The starting design was an antibody Fv that sat across strands and loops of a MOSC domain-containing protein from Arsenicicoccus. All structures here were computed, and every change in binding is a prediction rather than a measurement.

Target: MATSVAPAWTLTGINVYPVKGEPGRSLRQAVLTDSGLVGDRAKKRPLLVATSRQADGDLRANLVVDMTDEELDGLQGQELRIGDVVVRLGARPSACDGLYAETVQGGDVLVGDRARVVRCCASF

Starting design, numbered sequentially along each chain: VH: QVQLVQSGAEVKKPGASVKVSCKASGYTFTSYSINWMRQAPGQGLEWMGWIDIEFRYPKYADKFQGRVTFTLDTSISTAYMELSRLRSDDTAVYYCARNKGGSVLIPAYWGQGTLVTVSS VL: DVVMTQSPLSLPVTLGQPASISCRSSQSLDEYYGDIRLHWYLQKPGQSPQLLIYKVSNRASGVPDRFSGSGSGTDFTLKISRVEAEDVGVYYCMQGTNLRATFGQGTKLEIK

Computed backbone of the complex, before any changes:
């Protein structure tokens, strides 16, 4: 009998960039809407998720998780629950690291929240 | 300790606007959100929307979109709700409420209510 | 819009007896692995509403332990193990899913 603990990660950063090209703000808590984080500027792709390693550079990531790059890449197309929100991880940006995401369920996010893959019912 | 004190009762004619104030004390105003609700006489509670104070980001219930505006004066720790083009079925007690920390949609500390009567 | 339906709408209860209030949502409030955003309020006569229970089963500060909440999916229940005179008022459930809120129509609890 194999026992397994589903992978769980931690949200380590929340960042908003109110003005294009200017430094962002790191937040301890934010609200995620269908249009991205409250306090972020409006964008066609409003949410960028990155690993801590990717965010250590100049990447303007909104949500930073303590995954490896391989773990994040392997979640493309999956839904990730972070605290009270759910995001769907999507396409890789053409010019930088991370994954774009869209809001499935809005709500509050806090630094330190647990992040987990959402297991839908036995699909398909 | 947390206290929300609302402005006094108002009587308005149809077509007018009303602006209800909600003055907060006992906490850091910009660290929380404010929800607005109303209750028509003999009726249940109705959610009108909420506002994030720090970023001045309002969200309105669909029913009120286009008629309601939430504004803030953070220098006096006060939130405002303005409802325009009033009609008789807008007669209600209007409430503001601060959220429970960490969750914007758990109104936990309520003001005393403001009766707005709309009659011709 | 998520519609919240309470039953009963009127609840006469003898002092000291248990009471149970049901709240049903028009769609599941299960957020898969997240907290269910279903809350209960009491509005005593002449007063503003007060938070009783948040996220299905958590009592708000100062709420006696005779109040309890339970449920999942579309079906939720508030229970009062022994009704006291100060419990008179109108009880509302509220859901807060996806940054939108809706209230049930209310249950008026009265002492027989």
């Amino acid at each position: 009998m194999a026992t397994s603990v589903a992978p769980a990660w931690t949200l380590t950063g929340i960042n908003v960039y109110p003005v294009k090209g200017e430094p962002g703000r790191s937040l301890r808590q934010a609200v995620l809407t269908d249009s991205g984080l409250v306090g972020d500027r409006a964008k066609k792709r409003p949410l960028l998720v990155a690993t801590s390693r990717q965010a250590d550079g100049d990447l303007r990531a909104n949500l930073v998780v303590d995954m490896t790059d391989e773990e994040l890449d392997g979640l493309q197309g999956q839904e990730l629950r972070i605290g009270d929100v759910v995001v769907r991880l999507g396409a890789r940006p053409s010019a930088c690291d991370g994954l774009y995401a869209e809001t499935v369920q809005g709500g509050d996010v806090l630094v330190g929240d647990r992040a987990r893959v959402v297991r839908c019912c036995a699909s398909f | 300790q947390v206290q929300l004190v609302q402005s006094g009762a108002e009587v308005k004619k149809p077509g007018a606007s009303v602006k209800v104030s909600c003055k907060a004390s006992g906490y850091t105003f910009t660290s929380y959100s404010i929800n607005w609700m109303r209750q028509a006489p003999g009726q249940g509670l109705e959610w009108m929307g909420w506002i994030d104070i720090e970023f001045r980001y309002p969200k309105y219930a669909d029913k009120f979109q286009g008629r309601v505006t939430f504004t803030l004066d953070t220098s006096i720790s006060t939130a405002y709700m303005e409802l325009s083009r009033l009609r008789s079925d807008d007669t209600a007690v209007y409430y503001c409420a601060r959220n429970k920390g960490g969750s914007v949609l758990i109104p936990a500390y309520w003001g005393q209510g403001t009766l707005v009567t709309v009659s011709s | 819009d998520v519609v919240m339906t309470q039953s009963p709408l009127s609840l006469p209860v003898t002092l000291g007896q248990p009471a149970s209030i049901s709240c049903r949502s028009s769609q599941s409030l299960d957020e898969y692995y997240g907290d269910i955003r279903l809350h209960w309020y009491l509005q005593k006569p002449g007063q503003s509403p007060q938070l009783l229970i948040y996220k299905v089963s958590n009592r708000a500060s100062g709420v006696p332990d005779r109040f309890s909440g339970s449920g999942s999916g579309t079906d939720f229940t508030l229970k009062i193990s022994r009704v006291e005179a100060e419990d008179v008022g109108v009880y509302y459930c509220m859901q807060g899913t996806n940054l939108r809120a809706t209230f049930g129509q209310g249950t008026k609890l009265e002492i027989k």

Heavy-chain CDR-H2 covered target Val31 and the loop around Val38, while CDR-H3 hydrogen-bonded to target Asp108. Light-chain CDR-L3 lay against target Gly106 and Gly107, and CDR-L1 reached target Arg81, Asp84 and Val118.

The first mutant, heavy-chain G102S, replaced a CDR-H3 glycine that grazed target Gln29 and Asp108. It was expected to hurt binding relative to the start, which remained the incumbent. No reliable pose emerged, so a shortage of room for serine is only a guess.

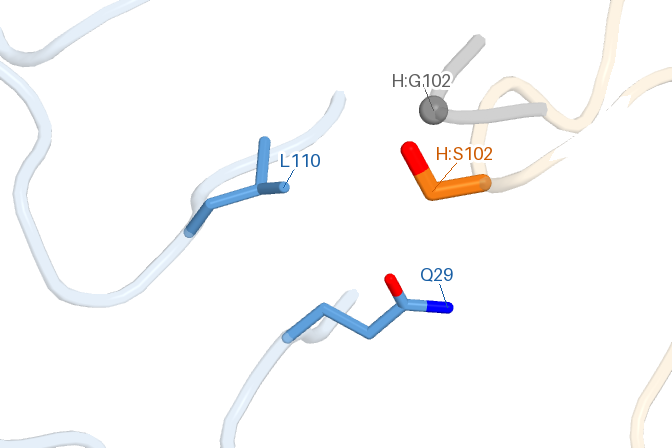
Heavy-chain G102S near target Gln29 and Leu110, with the old residue gray, the new one orange and the target's residues blue. In every panel, a dashed line is a polar contact in that particular model; a bond that most other predictions lack is treated as absent in the text.

Light-chain E31Q neutralized a CDR-L1 glutamate that lay against target Gln105 and hydrogen-bonded to it. The mutation was expected to hurt. Glutamine could in principle make a similar bond, and the modelled complex was too uncertain to explain the loss.

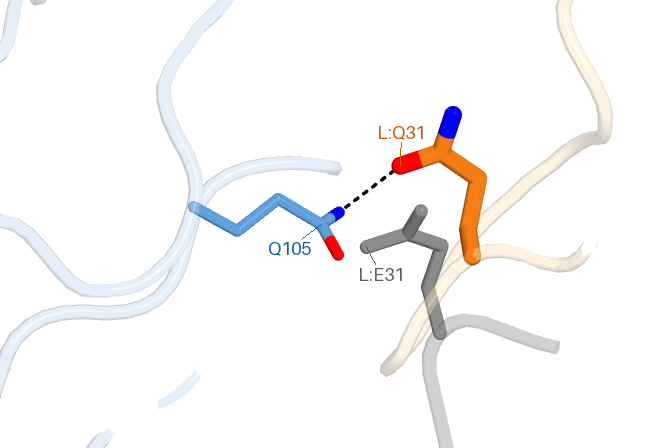
Light-chain E31Q beside target Gln105.

In the same loop, light-chain G34S added a small side chain where glycine had just brushed target Arg81. This too was expected to hurt. The Fv could not be placed with confidence, but the loop may need backbone angles that glycine adopts most easily.

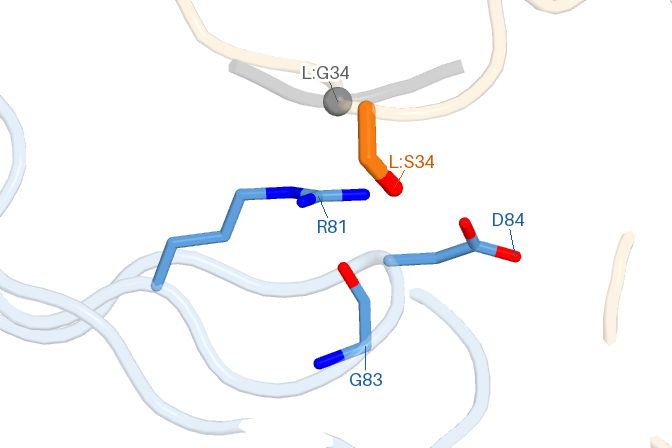
Light-chain G34S, laid onto the incumbent's pose, with target Arg81, Gly83 and Asp84.

Heavy-chain Y57F removed the hydroxyl from a ring resting on target Thr33 and Val38. The change was expected to hurt, and it yielded no trustworthy pose. The hydroxyl apparently mattered, although the tyrosine's contacts did not show why.

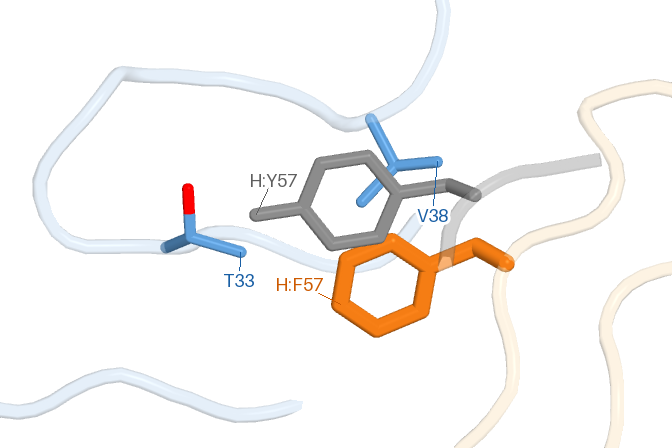
Heavy-chain Y57F with target Thr33 and Val38.

Light-chain E31Y put an aromatic ring in place of the glutamate bonded to target Gln105. It was expected to help, and this mutant became the incumbent. The tyrosine held no consistent contact with the target, leaving the gain unexplained. Losing the charge was probably insufficient, since glutamine had done that too.

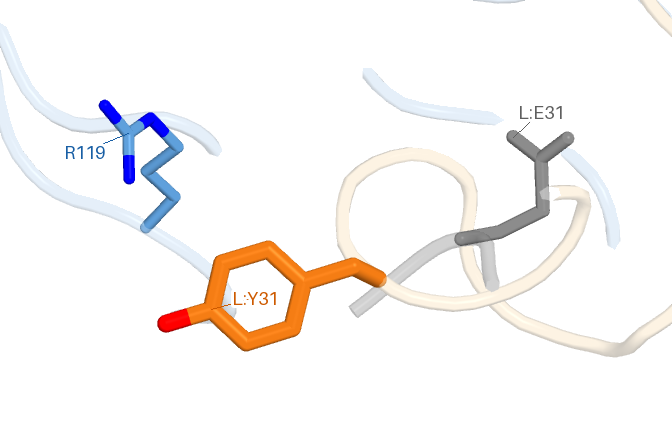
Light-chain E31Y near target Arg119, with the previous binder laid onto the new pose.

On that background, light-chain R37K replaced an arginine that leaned on target Asp84 and bonded to the backbone of both Asp84 and Gly106. The swap was expected to help and was carried forward. Lysine stayed against Asp84 and formed a salt bridge, while heavy-chain Val104 gained contact with target Val31. The shorter side chain may have been better placed to engage the carboxylate.

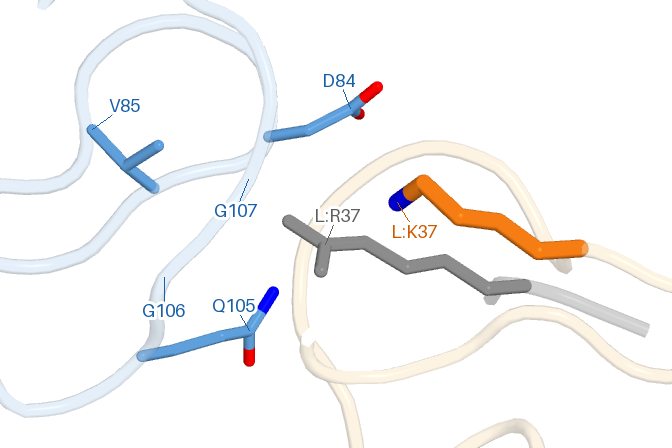
Light-chain R37K among target Asp84, Gln105 and Gly106.

Heavy-chain V104N changed that valine, which touched target Val31 and bonded through its backbone to target Asp108. It was expected to hurt badly. There was no dependable structure to inspect, but a polar amide would plausibly be a poor partner for the hydrophobic Val31.

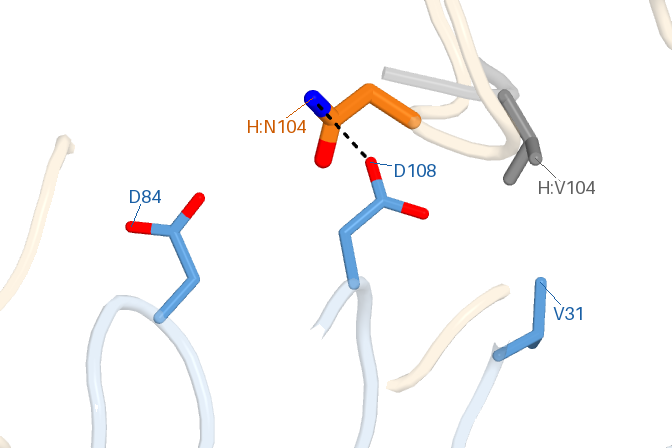
Heavy-chain V104N with target Val31, Asp84 and Asp108.

Heavy-chain D52I + light-chain K37N replaced an aspartate lying on target Val38 and the lysine paired with target Asp84. Together they were expected to help greatly, giving a new incumbent that also retained light-chain Tyr31. Heavy-chain Ile52 nestled against target Val31 and Val38, and light-chain Asn37 hydrogen-bonded to Asp84. Light-chain Tyr31 now touched target Val86 and bonded through its backbone to target Arg81, while light-chain Tyr32 reached target Arg119. Hydrocarbon probably suits two valines better than a carboxylate does, but neither mutation was tried alone, so the credit belongs to the pair.

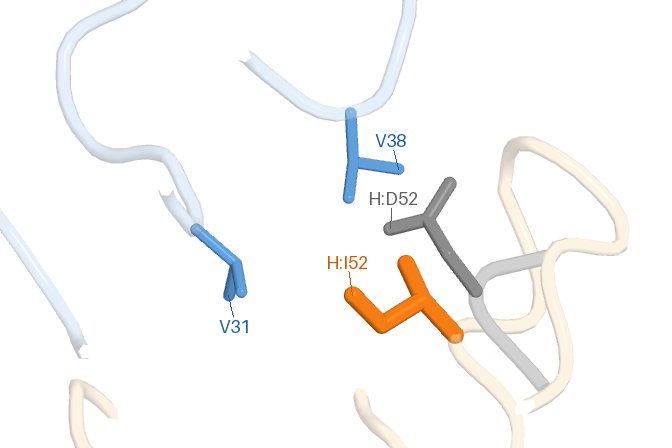
Heavy-chain D52I with target Val31 and Val38.

Light-chain G34I put a branched side chain on the glycine skirting target Arg81. Against the new incumbent, it was expected to hurt. Isoleucine settled on Arg81 and light-chain Tyr32 picked up target Val104, but Tyr32 left Arg119, and light-chain Tyr31 lost Arg81 and Val86. The local gain seemed to come at the cost of shifting the loop.

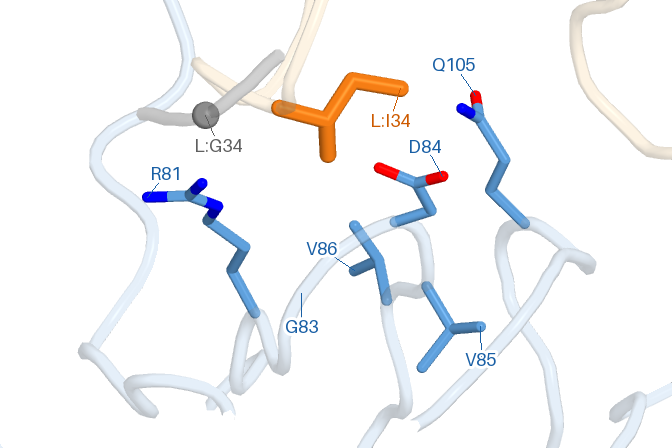
Light-chain G34I near target Arg81, Asp84 and Val86.

Heavy-chain Y57R + light-chain L99F altered the tyrosine on target Thr33 and Val38 and the leucine fitted against target Val31, Thr33, Gly106 and Gly107. The combination was expected to hurt severely, and no convincing pose was found. Charge beside a valine or a rigid ring crowding the glycines could be responsible, but the two effects could not be separated.

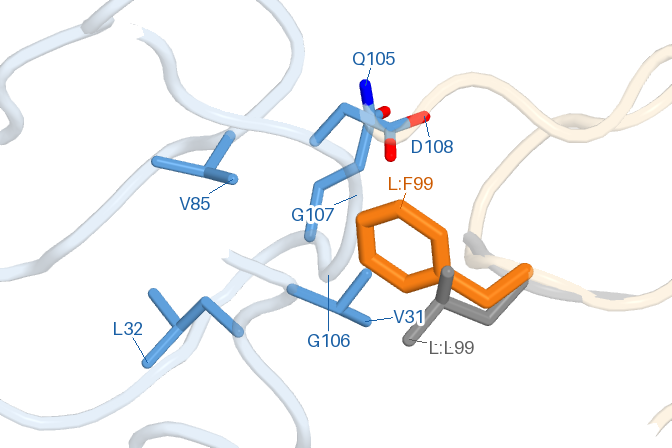
Light-chain L99F, laid onto the incumbent's pose, with target Val31, Gly106 and Gly107.

Heavy-chain S103N enlarged a CDR-H3 serine that made only glancing contact with target Asp108. This was expected to hurt a great deal. The placement of the Fv became uncertain, and so light a contact does not explain the penalty. Serine may have helped shape the loop carrying heavy-chain Val104.

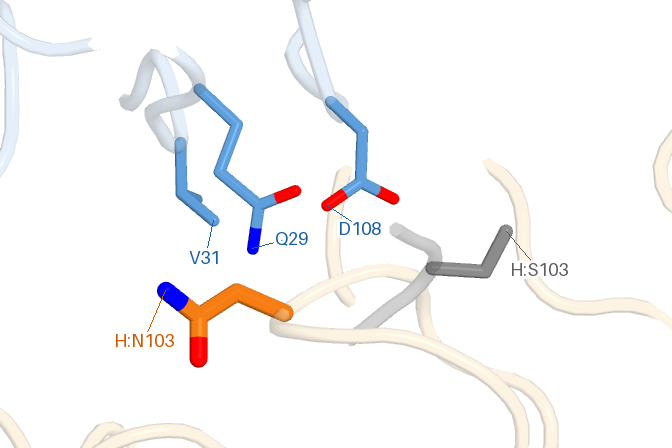
Heavy-chain S103N, laid onto the incumbent's pose, with target Gln29, Val31 and Asp108.

Heavy-chain F55Q removed a ring that spanned target Arg25, Leu27, Val38 and Gly39. It was expected to hurt heavily. Glutamine still touched Leu27 and Val38 and added a bond to the Val38 backbone. However, heavy-chain Glu54 lost its salt bridge to Arg25, light-chain Tyr31 its bond to target Arg81, and light-chain Tyr32 its contact with target Val118. Such distant losses suggest that the ring helped seat the whole Fv.

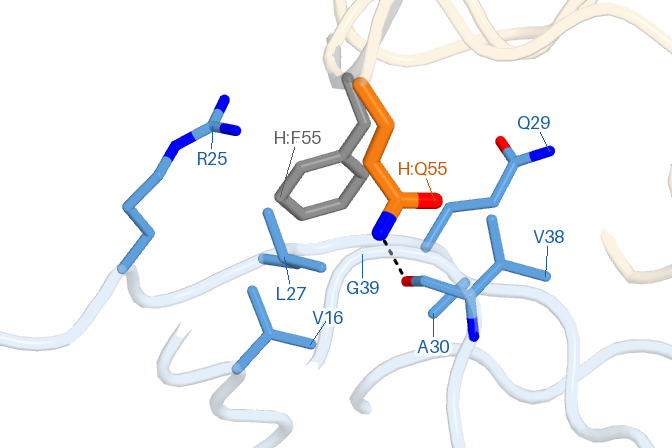
Heavy-chain F55Q with target Arg25, Leu27, Val38 and Gly39, the previous binder laid onto the new pose.

Light-chain Y32F + G34Y changed the glycine near target Arg81 and a tyrosine that lay along target Val118, Arg119 and Cys120, bonding to the Arg119 backbone. The pair was expected to hurt. Phe32 kept Val118 and Arg119 but lacked the hydrogen bond and the Cys120 contact. Tyr34 met target Arg81 and Asp84, while light-chain Asp35 lost its backbone bond to Arg81. Either the missing hydroxyl or the replaced glycine could account for the result.

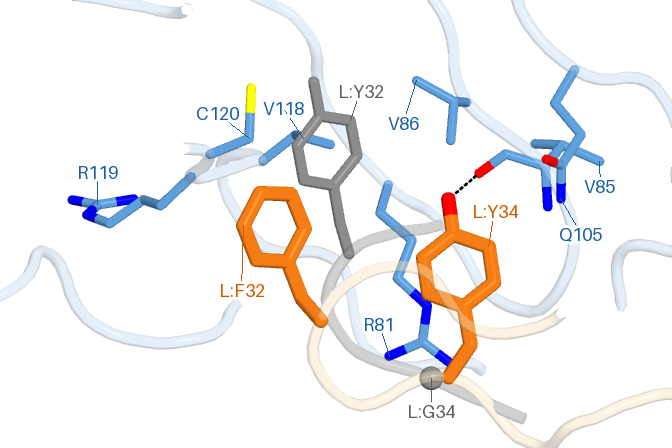
Light-chain Y32F + G34Y with target Arg81, Val118, Arg119 and Cys120.

Light-chain Y31W + G34Q replaced the same glycine along with Tyr31, which in the incumbent bonded to target Glu79 and Arg81 and rested on Val86 and Gln105. This mutant was also expected to hurt. Tryptophan scarcely reached Gln105, and glutamine lay against Arg81. Light-chain Tyr32 came away from target Arg119 and Cys120, and light-chain Tyr33 from target Arg116. One or both mutations probably unseated the loop's row of aromatic residues.

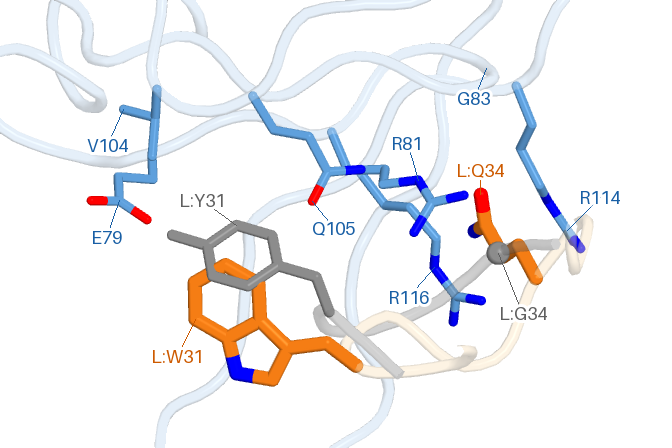
Light-chain Y31W + G34Q with target Glu79, Arg81, Gln105 and Arg116.

Light-chain D35F replaced an aspartate that bonded through its backbone to target Arg81 but sat near the like charge of target Asp84. Binding was expected to stay about the same, and the incumbent was kept. Phenylalanine covered target Gly83 and Asp84, but light-chain Tyr31, Tyr32 and Tyr33 lost contacts with target Arg81, Arg119 and Arg116, respectively. Relief of the repulsion may have been offset by a looser loop.

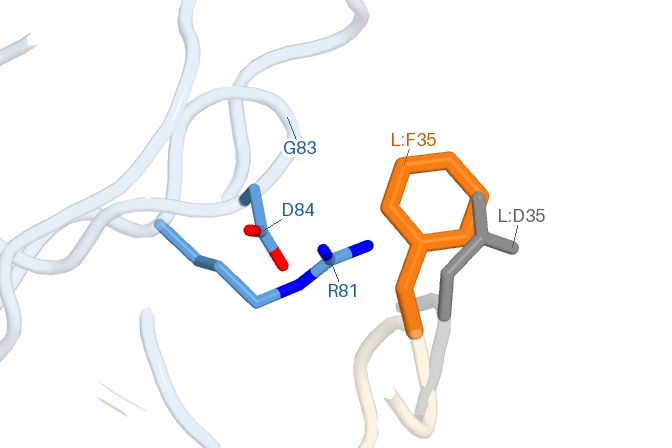
Light-chain D35F with target Arg81, Gly83 and Asp84.

Light-chain G34R placed a long cationic side chain at the glycine bordering target Arg81. The mutation was expected to hurt. Arginine formed salt bridges with target Asp84 and Asp113, and its backbone bonded to Gly83 and Asp84. Yet light-chain Tyr31 lost target Val86, and light-chain Tyr32 lost target Arg119 and Cys120. As with the other replacements here, the loop shape that glycine allowed seemed to matter more than anything a side chain added.

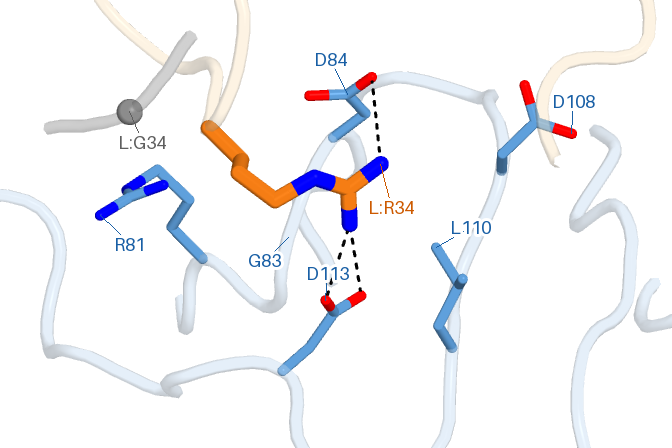
Light-chain G34R with target Arg81, Gly83, Asp84 and Asp113.

The best design overall was heavy-chain D52I + light-chain E31Y + light-chain R37N. Its interface was modelled with confidence, and it was predicted to bind far better than the start.

Final design: VH: QVQLVQSGAEVKKPGASVKVSCKASGYTFTSYSINWMRQAPGQGLEWMGWIIIEFRYPKYADKFQGRVTFTLDTSISTAYMELSRLRSDDTAVYYCARNKGGSVLIPAYWGQGTLVTVSS VL: DVVMTQSPLSLPVTLGQPASISCRSSQSLDYYYGDINLHWYLQKPGQSPQLLIYKVSNRASGVPDRFSGSGSGTDFTLKISRVEAEDVGVYYCMQGTNLRATFGQGTKLEIK

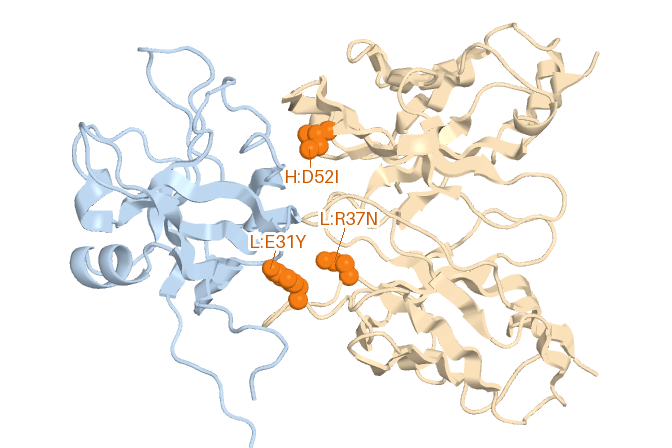
The final complex, with the target pale blue, the binder pale orange and the side chains that differ from the start as orange spheres.

Against this target, the predictions favored hydrophobic cover for the patch around Leu27, Val31 and Val38. That came from aliphatic side chains at heavy-chain Ile52 and Val104 and light-chain Leu99, and from rings at heavy-chain Phe55 and Tyr57, the latter with its hydroxyl intact. At the edges, heavy-chain Glu54 paired with target Arg25, and light-chain position 37 did best with a polar group engaging the side chain of target Asp84. Tyrosines at light-chain 31 and 32 supplied both packing and hydrogen bonds.

The predictions argued against amides at heavy-chain 55 and 104, and against enlarging heavy-chain Gly102, heavy-chain Ser103 or light-chain Gly34. Those small residues hardly touched the target, yet every mutant that replaced one was expected to bind worse, even when the new side chain made contacts of its own.